Student: The target is a DUF6508 domain-containing protein from Stenotrophomonas, possibly just one domain of it: MTLEPHLTREQLDCFIEYATSVLRSREAGQDVSPALEEFLAAVYAKGFVVPYDWISAYALHARDLEDAALLQSMDLDAFRRAAITHLRMDRFSEGHLKHLLQTGYFAAMAERARQLRTTLRGTP

The starting minibinder has 76 residues: SEEEEEELIEEIVKLLEEAGLPDEEIEEYRKMLRKLYKKFGKELLEEIKEAIKKAKKDKEKLENILEVLKKFVKRS

Co-folded model of the target and the binder:
């Protein structure tokens, strides 16, 4: 059930780094669009997004996928599936990630990614 | 290309016909799929096709997938 190729520490670090930049832009009262564009470009270029039936996942589980409390129970693969779903939704539904920023879900994703990173073993 | 667009749309339409959707609804989805292809290219429609295949004859799943497609038409 784990997506392949498996998520690497470097891919997760990329997600965290660029998600943090988006959040800092928001905290500074800046227009987040440039930081979001860089976040999307970086995570796609790094290979974070792999084939996955995200349309069905969103069609069946949209409410759960926007519930920040459920992020805390996601293992690494579940987190990646949720994140891919939101990244793909944003590509085809303008403003999706901005909405998740407004609700706090985007911040919760970044925090969960940080928590999950501490469970990965691997060296640079 | 117009040939790739029409071929992909007809593949999806055939899946909807096999699931038993009425002709009137299928024609509305055909129009929607043309809009989505022009806007987003074949990538989205290929993923839509795969999602519909996995739903098979589960009418509730299919309806949920089709509702998501309406979001892409409106919010983009």
């Amino acid at each position: 059930m784990t997506l392949e190729p498996h998520l690497t520490r470097e891919q997760l670090d990329c997600f965290i780094e660029y998600a943090t930049s988006v959040l800092r832009s928001r905290e500074a009262g800046q227009d987040v669009s440039p930081a979001l564009e860089e976040f999307l470009a970086a995570v796609y270029a790094k290979g974070f997004v792999v084939p996955y039936d995200w349309i069905s996942a969103y069609a069946l589980h949209a409410r759960d996928l926007e519930d920040a409390a459920l992020l805390q129970s996601m293992d690494l693969d579940a987190f990646r599936r949720a994140a891919i779903t939101h990244l793909r939704m944003d590509r085809f539904s303008e403003g999706h990630l901005k909405h998740l920023l407004q609700t706090g879900y985007f911040a919760a994703m970044a925090e969960r990614a940080r928590q999950l990173r501490t469970t990965l073993r691997g060296t640079p | 290309s117009e040939e790739e667009e029409e071929e992909l749309i007809e593949e999806i339409v055939k899946l909807l016909e096999e699931a038993g959707l009425p002709d009137e609804e299928i024609e509305e989805y055909r129009k929607m799929l043309r809009k989505l292809y022009k806007k987003f290219g074949k990538e989205l429609l290929e993923e839509i096709k795969e999602a519909i295949k996995k739903a098979k004859k589960d009418k509730e799943k299919l309806e949920n997938i089709l509702e998501v497609l309406k979001k892409f038409v409106k919010r983009s």

Where do they meet?

Tutor: Binder Phe40, Leu44 and Phe72 gather around target Phe92, while binder Glu43 and Glu47 pair with target Arg88. The binder's third and fourth helices also cover the target's largely hydrophobic stretch from Trp54 to Leu60. All structures and binding changes here are computed by a model, not measured.

Student: What does Lys54Arg/Val68Ile do? Lys54 pairs with target Asp53, and Val68 rests on target Tyr58 and Ala59.

Tutor: The prediction is about level, so the starting design remains the incumbent. Both replacements preserve the chemistry and contacts. Binder Ile65 and Phe72 also reach target Ile55 and Ser93, respectively, without evident benefit.

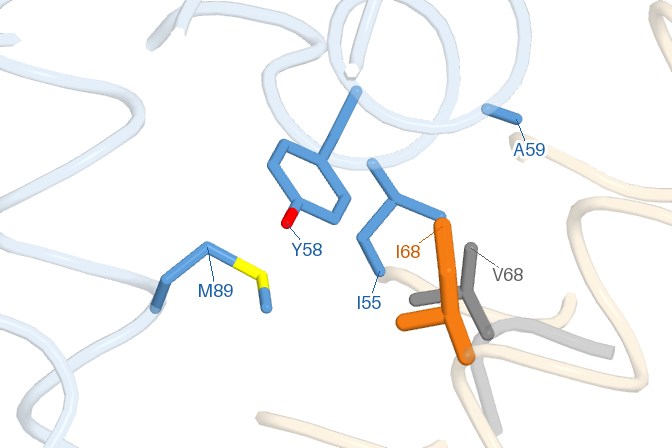
Val68Ile is shown with the old side chain gray, the new one orange, and target Ile55, Tyr58, Ala59 and Met89 blue. Dashes in these pictures mark polar contacts in a single prediction; the text goes by what most predictions agree on, which may be fewer bonds.

Student: And Ile48Met/Ala51Phe/Lys71Arg? Ala51 sits against target Ile55, which Ile48 grazes, and Lys71 brushes target Tyr58.

Tutor: This candidate comes out far behind in the prediction. It has no reliable placement, so its contacts are unknown. Phenylalanine may be too bulky for alanine's space, but the edits cannot be separated.

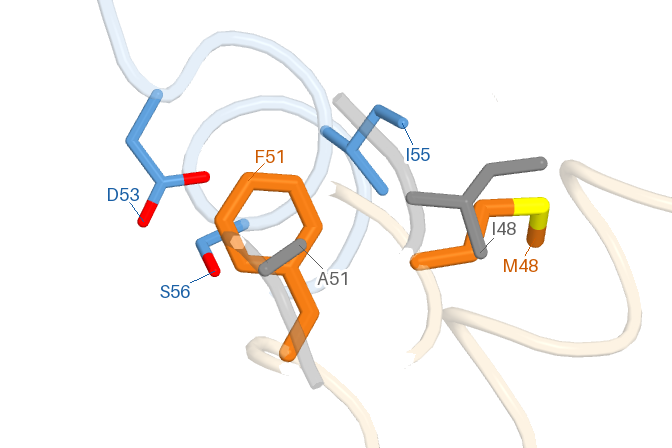
Ala51Phe and Ile48Met appear with target Asp53, Ile55 and Ser56.

Student: What about Phe72Gln? That ring, on the fourth helix, touches target Trp54, Met89 and Phe92.

Tutor: The prediction puts it far behind, with no dependable bound arrangement. A polar amide probably suits this hydrophobic patch poorly.

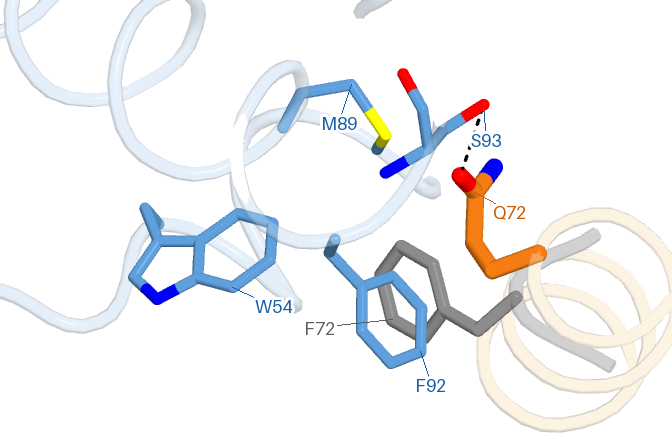
Phe72Gln is shown beside target Trp54, Met89 and Phe92.

Student: And Phe72Ile, replacing the same ring?

Tutor: It comes out ahead in the prediction and becomes the incumbent. Ile72 keeps only target Phe92, while binder Lys71 now lies against target Met89. Taken with glutamine, this suggests the position needs a hydrophobic side chain, though not necessarily a ring.

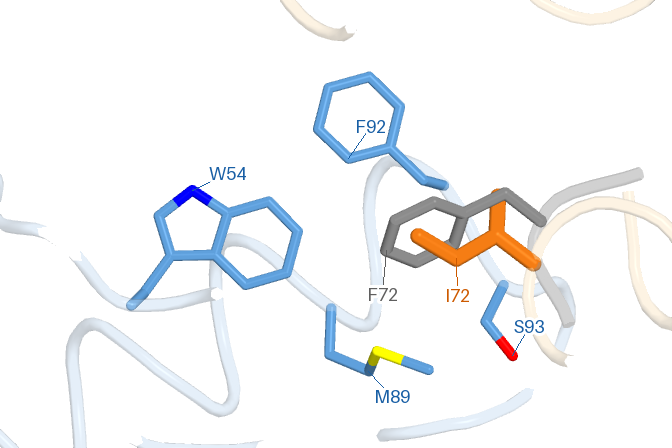
Phe72Ile is shown beside target Trp54, Met89 and Phe92.

Student: How does Phe40Trp/Glu47Arg/Lys71Met fare? Phe40 touches target Phe92, and Lys71 target Met89. Glu47 hydrogen-bonds to target Trp54 and pairs with target Arg88.

Tutor: It falls far behind in the prediction. Trp40 and Met71 retain their neighbors, with Met71 adding target Tyr58, but Arg47 trades both polar interactions for contact with target Ile55. Placing a positive charge near target Arg88 is a plausible cause.

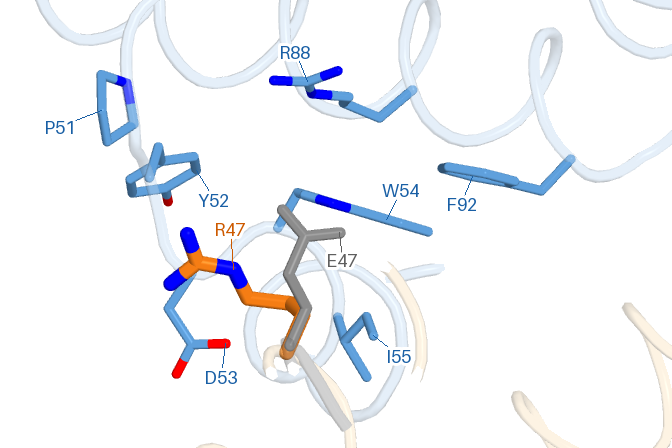
Glu47Arg appears with target Trp54, Ile55 and Arg88.

Student: What of Phe40Leu/Lys54Glu/Arg75Glu? The old residues meet target Phe92, Asp53 and Ser93, respectively.

Tutor: This lands far behind the incumbent, and the prediction finds no convincing way to dock it. Glu54 might repel target Asp53, though the other charge reversal or the lost ring could also matter.

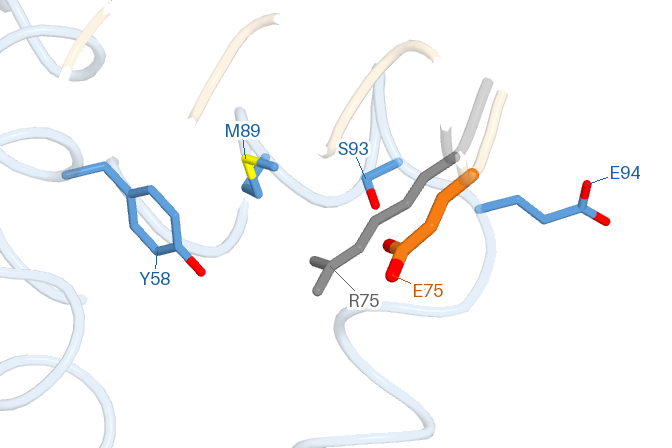
Arg75Glu is drawn with target Tyr58, Met89, Ser93 and Glu94.

Student: And Ala51Ser/Lys61Glu? Ala51 contacts target Ile55, and Lys61 lies along target Leu60.

Tutor: The pair comes out behind in the prediction. Ser51 keeps its contact and hydrogen-bonds to target Asp53, but Glu61 only skims target Ser56 and Leu60. The lost packing may outweigh the new bond.

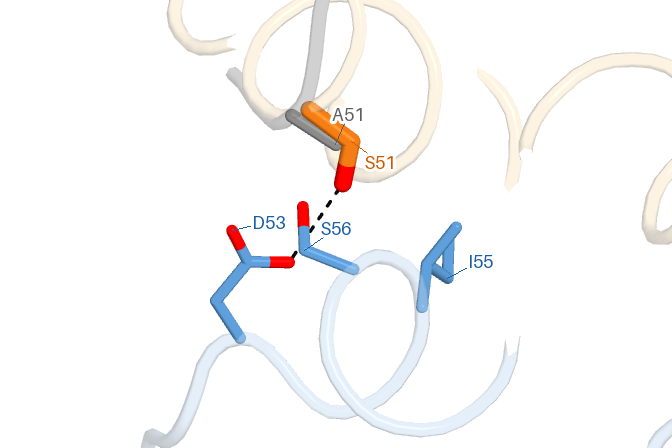
Ala51Ser appears beside target Asp53, Ile55 and Ser56.

Student: What happens with Glu47Asp/Lys61Leu? Glu47 engages target Trp54 and Arg88, and Lys61 again starts on target Leu60.

Tutor: In the prediction it moves ahead, so both edits join Phe72Ile in the incumbent. Asp47 keeps the hydrogen bond and salt bridge, and both it and binder Ile65 now touch target Ile55. Leu61 stays on target Leu60. A shorter acid may allow a closer fit, and leucine offers a nonpolar partner, but neither is tested alone.

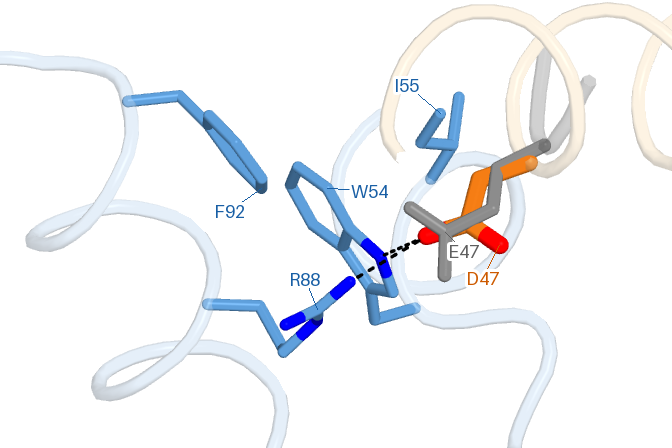
Glu47Asp is shown with target Trp54, Ile55 and Arg88.

Student: What about Phe40His, on the second helix against target Phe92?

Tutor: The prediction is essentially unchanged, and Phe40 stays. Histidine still rests on target Phe92 and hydrogen-bonds to its backbone, while binder Lys71 loses target Met89. Either ring seems acceptable.

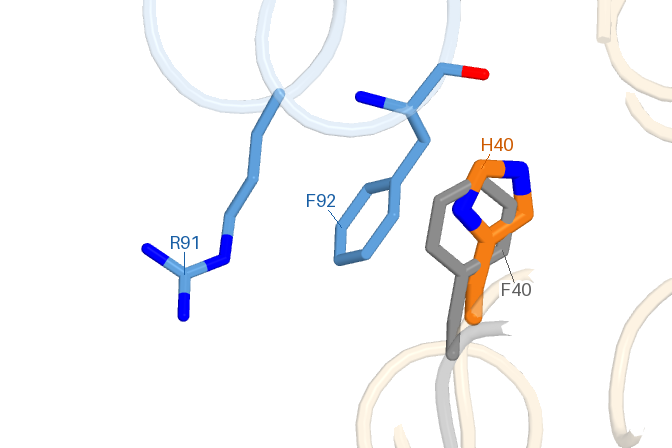
Phe40His appears with target Arg91 and Phe92.

Student: And Phe40His/Glu50Thr/Ile65Val? Phe40 meets target Phe92, Glu50 has no consistent partner, and Ile65 meets target Ile55.

Tutor: It roughly ties in the prediction, so nothing carries forward. His40 retains the ring contact and Thr50 reaches target Asp53, but Val65 only grazes target Ile55 and Ala59. Small gains and losses may cancel.

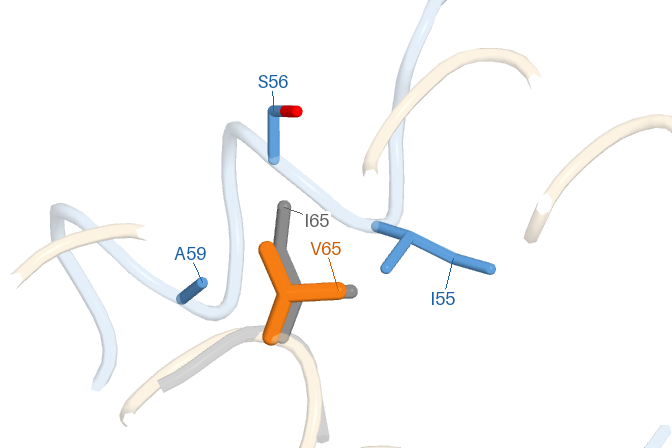
Ile65Val is drawn beside target Ile55, Ser56 and Ala59.

Student: How about Lys71Arg alone? Lys71 hydrogen-bonds to target Tyr58 and leans on target Met89.

Tutor: Arginine comes out behind in the prediction. The hydrogen bond survives and the packing goes. That packing also disappears in the level His40 candidates, so the contacts do not fully explain this result.

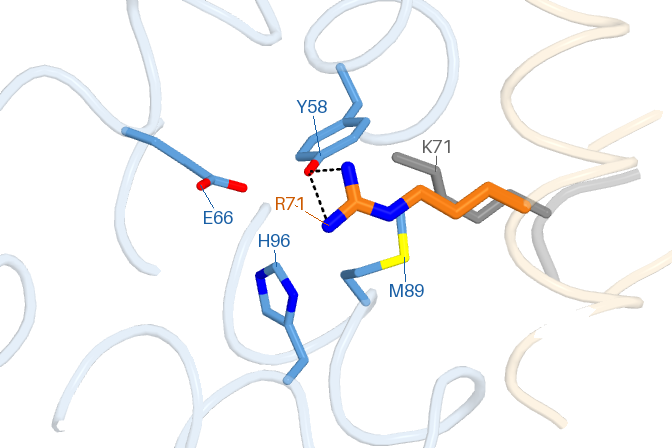
Lys71Arg appears with target Tyr58, Glu66, Met89 and His96.

Student: And Phe40His/Leu61Tyr, where the old residues touch target Phe92 and Leu60?

Tutor: The prediction places it behind. Both contacts persist and Tyr61 hydrogen-bonds to target Ser56, but binder Asp47, Ile48 and Ile65 all lose target Ile55. Since Phe40His alone is neutral, tyrosine is the likelier cause, perhaps wedging the surfaces apart.

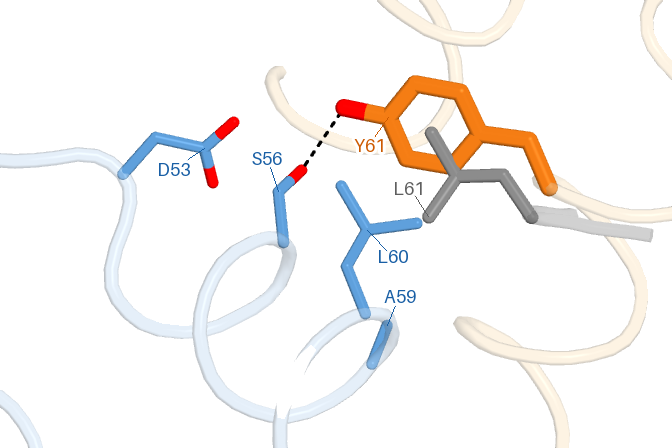
Leu61Tyr is shown with target Ser56, Ala59 and Leu60.

Student: What does Phe40Met/Glu43Leu/Ile48Thr do? Phe40 and Glu43 touch target Phe92, Glu43 also pairs with target Arg88, and Ile48 contacts target Ile55.

Tutor: It drops far behind in the prediction. Met40 holds its contact, but Leu43 and Thr48 hardly reach the target. Both binder salt bridges to target Arg88 vanish, and binder Lys71 loses its partners. Removing an acid and trimming a hydrophobic side chain may loosen the whole interface.

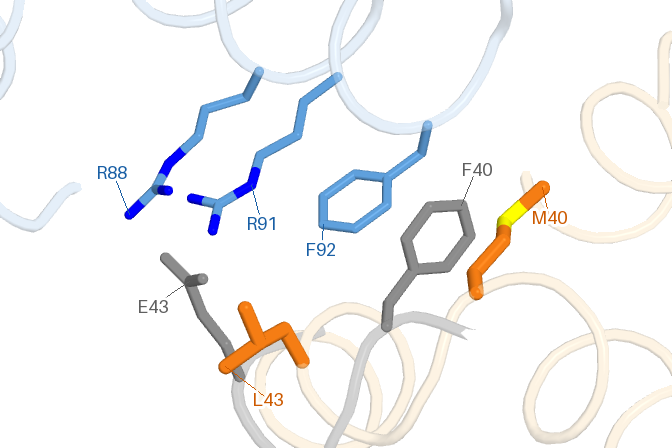
Glu43Leu and Phe40Met appear beside target Arg88, Arg91 and Phe92.

Student: And Phe40His/Lys54Ser/Lys71Glu? Phe40 meets target Phe92, Lys54 target Asp53, and Lys71 target Tyr58 and Met89.

Tutor: It draws about even in the prediction, and the incumbent stands. His40 keeps its neighbor, Ser54 hydrogen-bonds to target Asp53 and Ser56, and Glu71 makes no lasting contact. Neither lysine appears essential, although serine's bonds may be compensating.

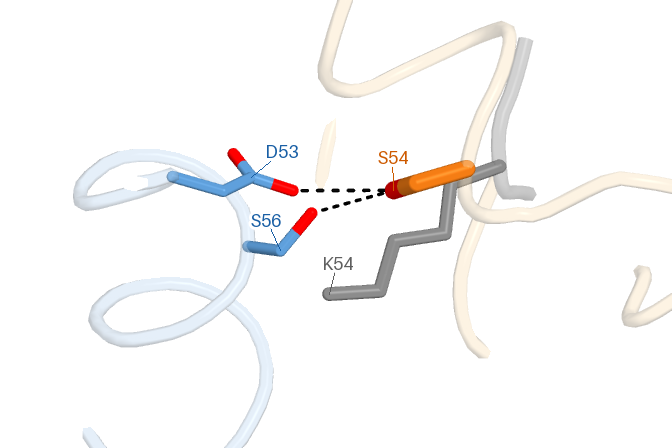
Lys54Ser is drawn with target Asp53 and Ser56.

Student: What about Glu43Asp/Asn64Lys/Lys71Leu? Glu43 meets target Arg88 and Phe92, Asn64 hydrogen-bonds to the backbone of target Ala59, and Lys71 meets target Tyr58 and Met89.

Tutor: This candidate comes out ahead in the prediction and takes over as incumbent. Asp43 pairs with both target Arg88 and Arg91. Lys64 rests on target Ala59 without the hydrogen bond, and Leu71 just brushes lysine's former partners. The added salt bridge could explain the gain, but no candidate isolates it.

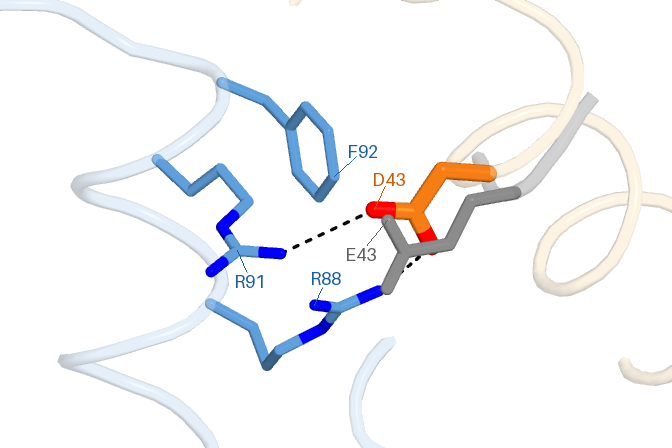
Glu43Asp appears with target Arg88, Arg91 and Phe92.

Student: And Asp43Tyr/Asp47Tyr/Leu71Asn? The acids engage those target arginines, Asp47 also meets target Trp54 and Ile55, and Leu71 grazes target Tyr58 and Met89.

Tutor: The prediction leaves it far behind. Tyr43 and Asn71 find no stable partners. Tyr47 lies against target Trp54 and Ile55 and hydrogen-bonds to target Arg88, which probably cannot replace the lost salt bridges.

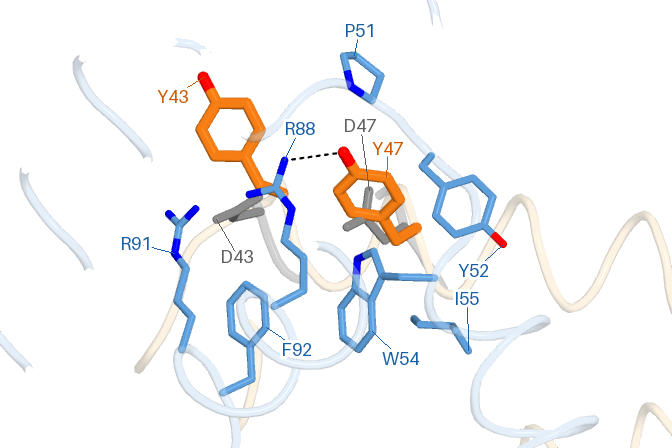
Asp47Tyr and Asp43Tyr are shown with target Trp54, Ile55, Arg88 and Arg91.

Student: Which design is best overall?

Tutor: The one carrying Glu43Asp/Glu47Asp/Lys61Leu/Asn64Lys/Lys71Leu/Phe72Ile, far ahead of the start in the prediction and with a confidently modelled interface: SEEEEEELIEEIVKLLEEAGLPDEEIEEYRKMLRKLYKKFGKDLLEDIKEAIKKAKKDKELLEKILEVLKLIVKRS

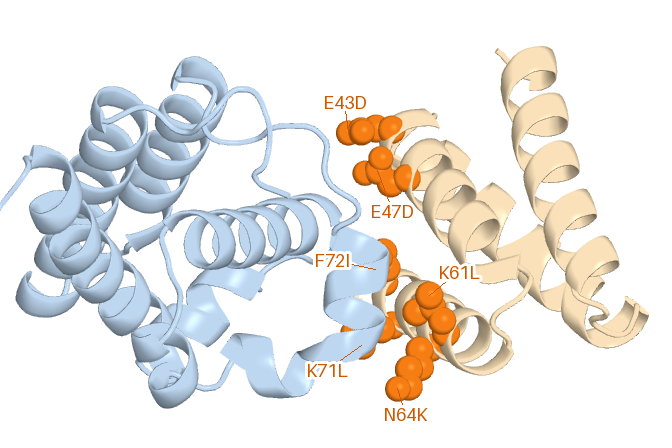
The final complex shows the target in pale blue, the binder in pale orange, and side chains changed from the start as orange spheres.

Student: So what does this target want from a binder?

Tutor: The predictions favor acids at binder positions 43 and 47, aspartates in the best design, facing target Arg88, Arg91 and Trp54. They also favor hydrophobic cover: binder Phe40, Leu44 and Ile72 around target Phe92; binder Ile48, Ala51 and Ile65 around target Ile55; and binder Val68 and Leu61 along target Tyr58 to Leu60. Isoleucine at 72 is the only gain shown by a single edit, while histidine at 40 is tolerated.

They disfavor glutamine at binder position 72 and arginine at 71. Less certainly, since the edits come in groups, they argue against removing the acids, putting large rings at 51 or 61, or placing glutamate at 54, 61 or 75. An extra hydrogen bond seems a poor trade for close packing or the salt bridges to the target's arginines.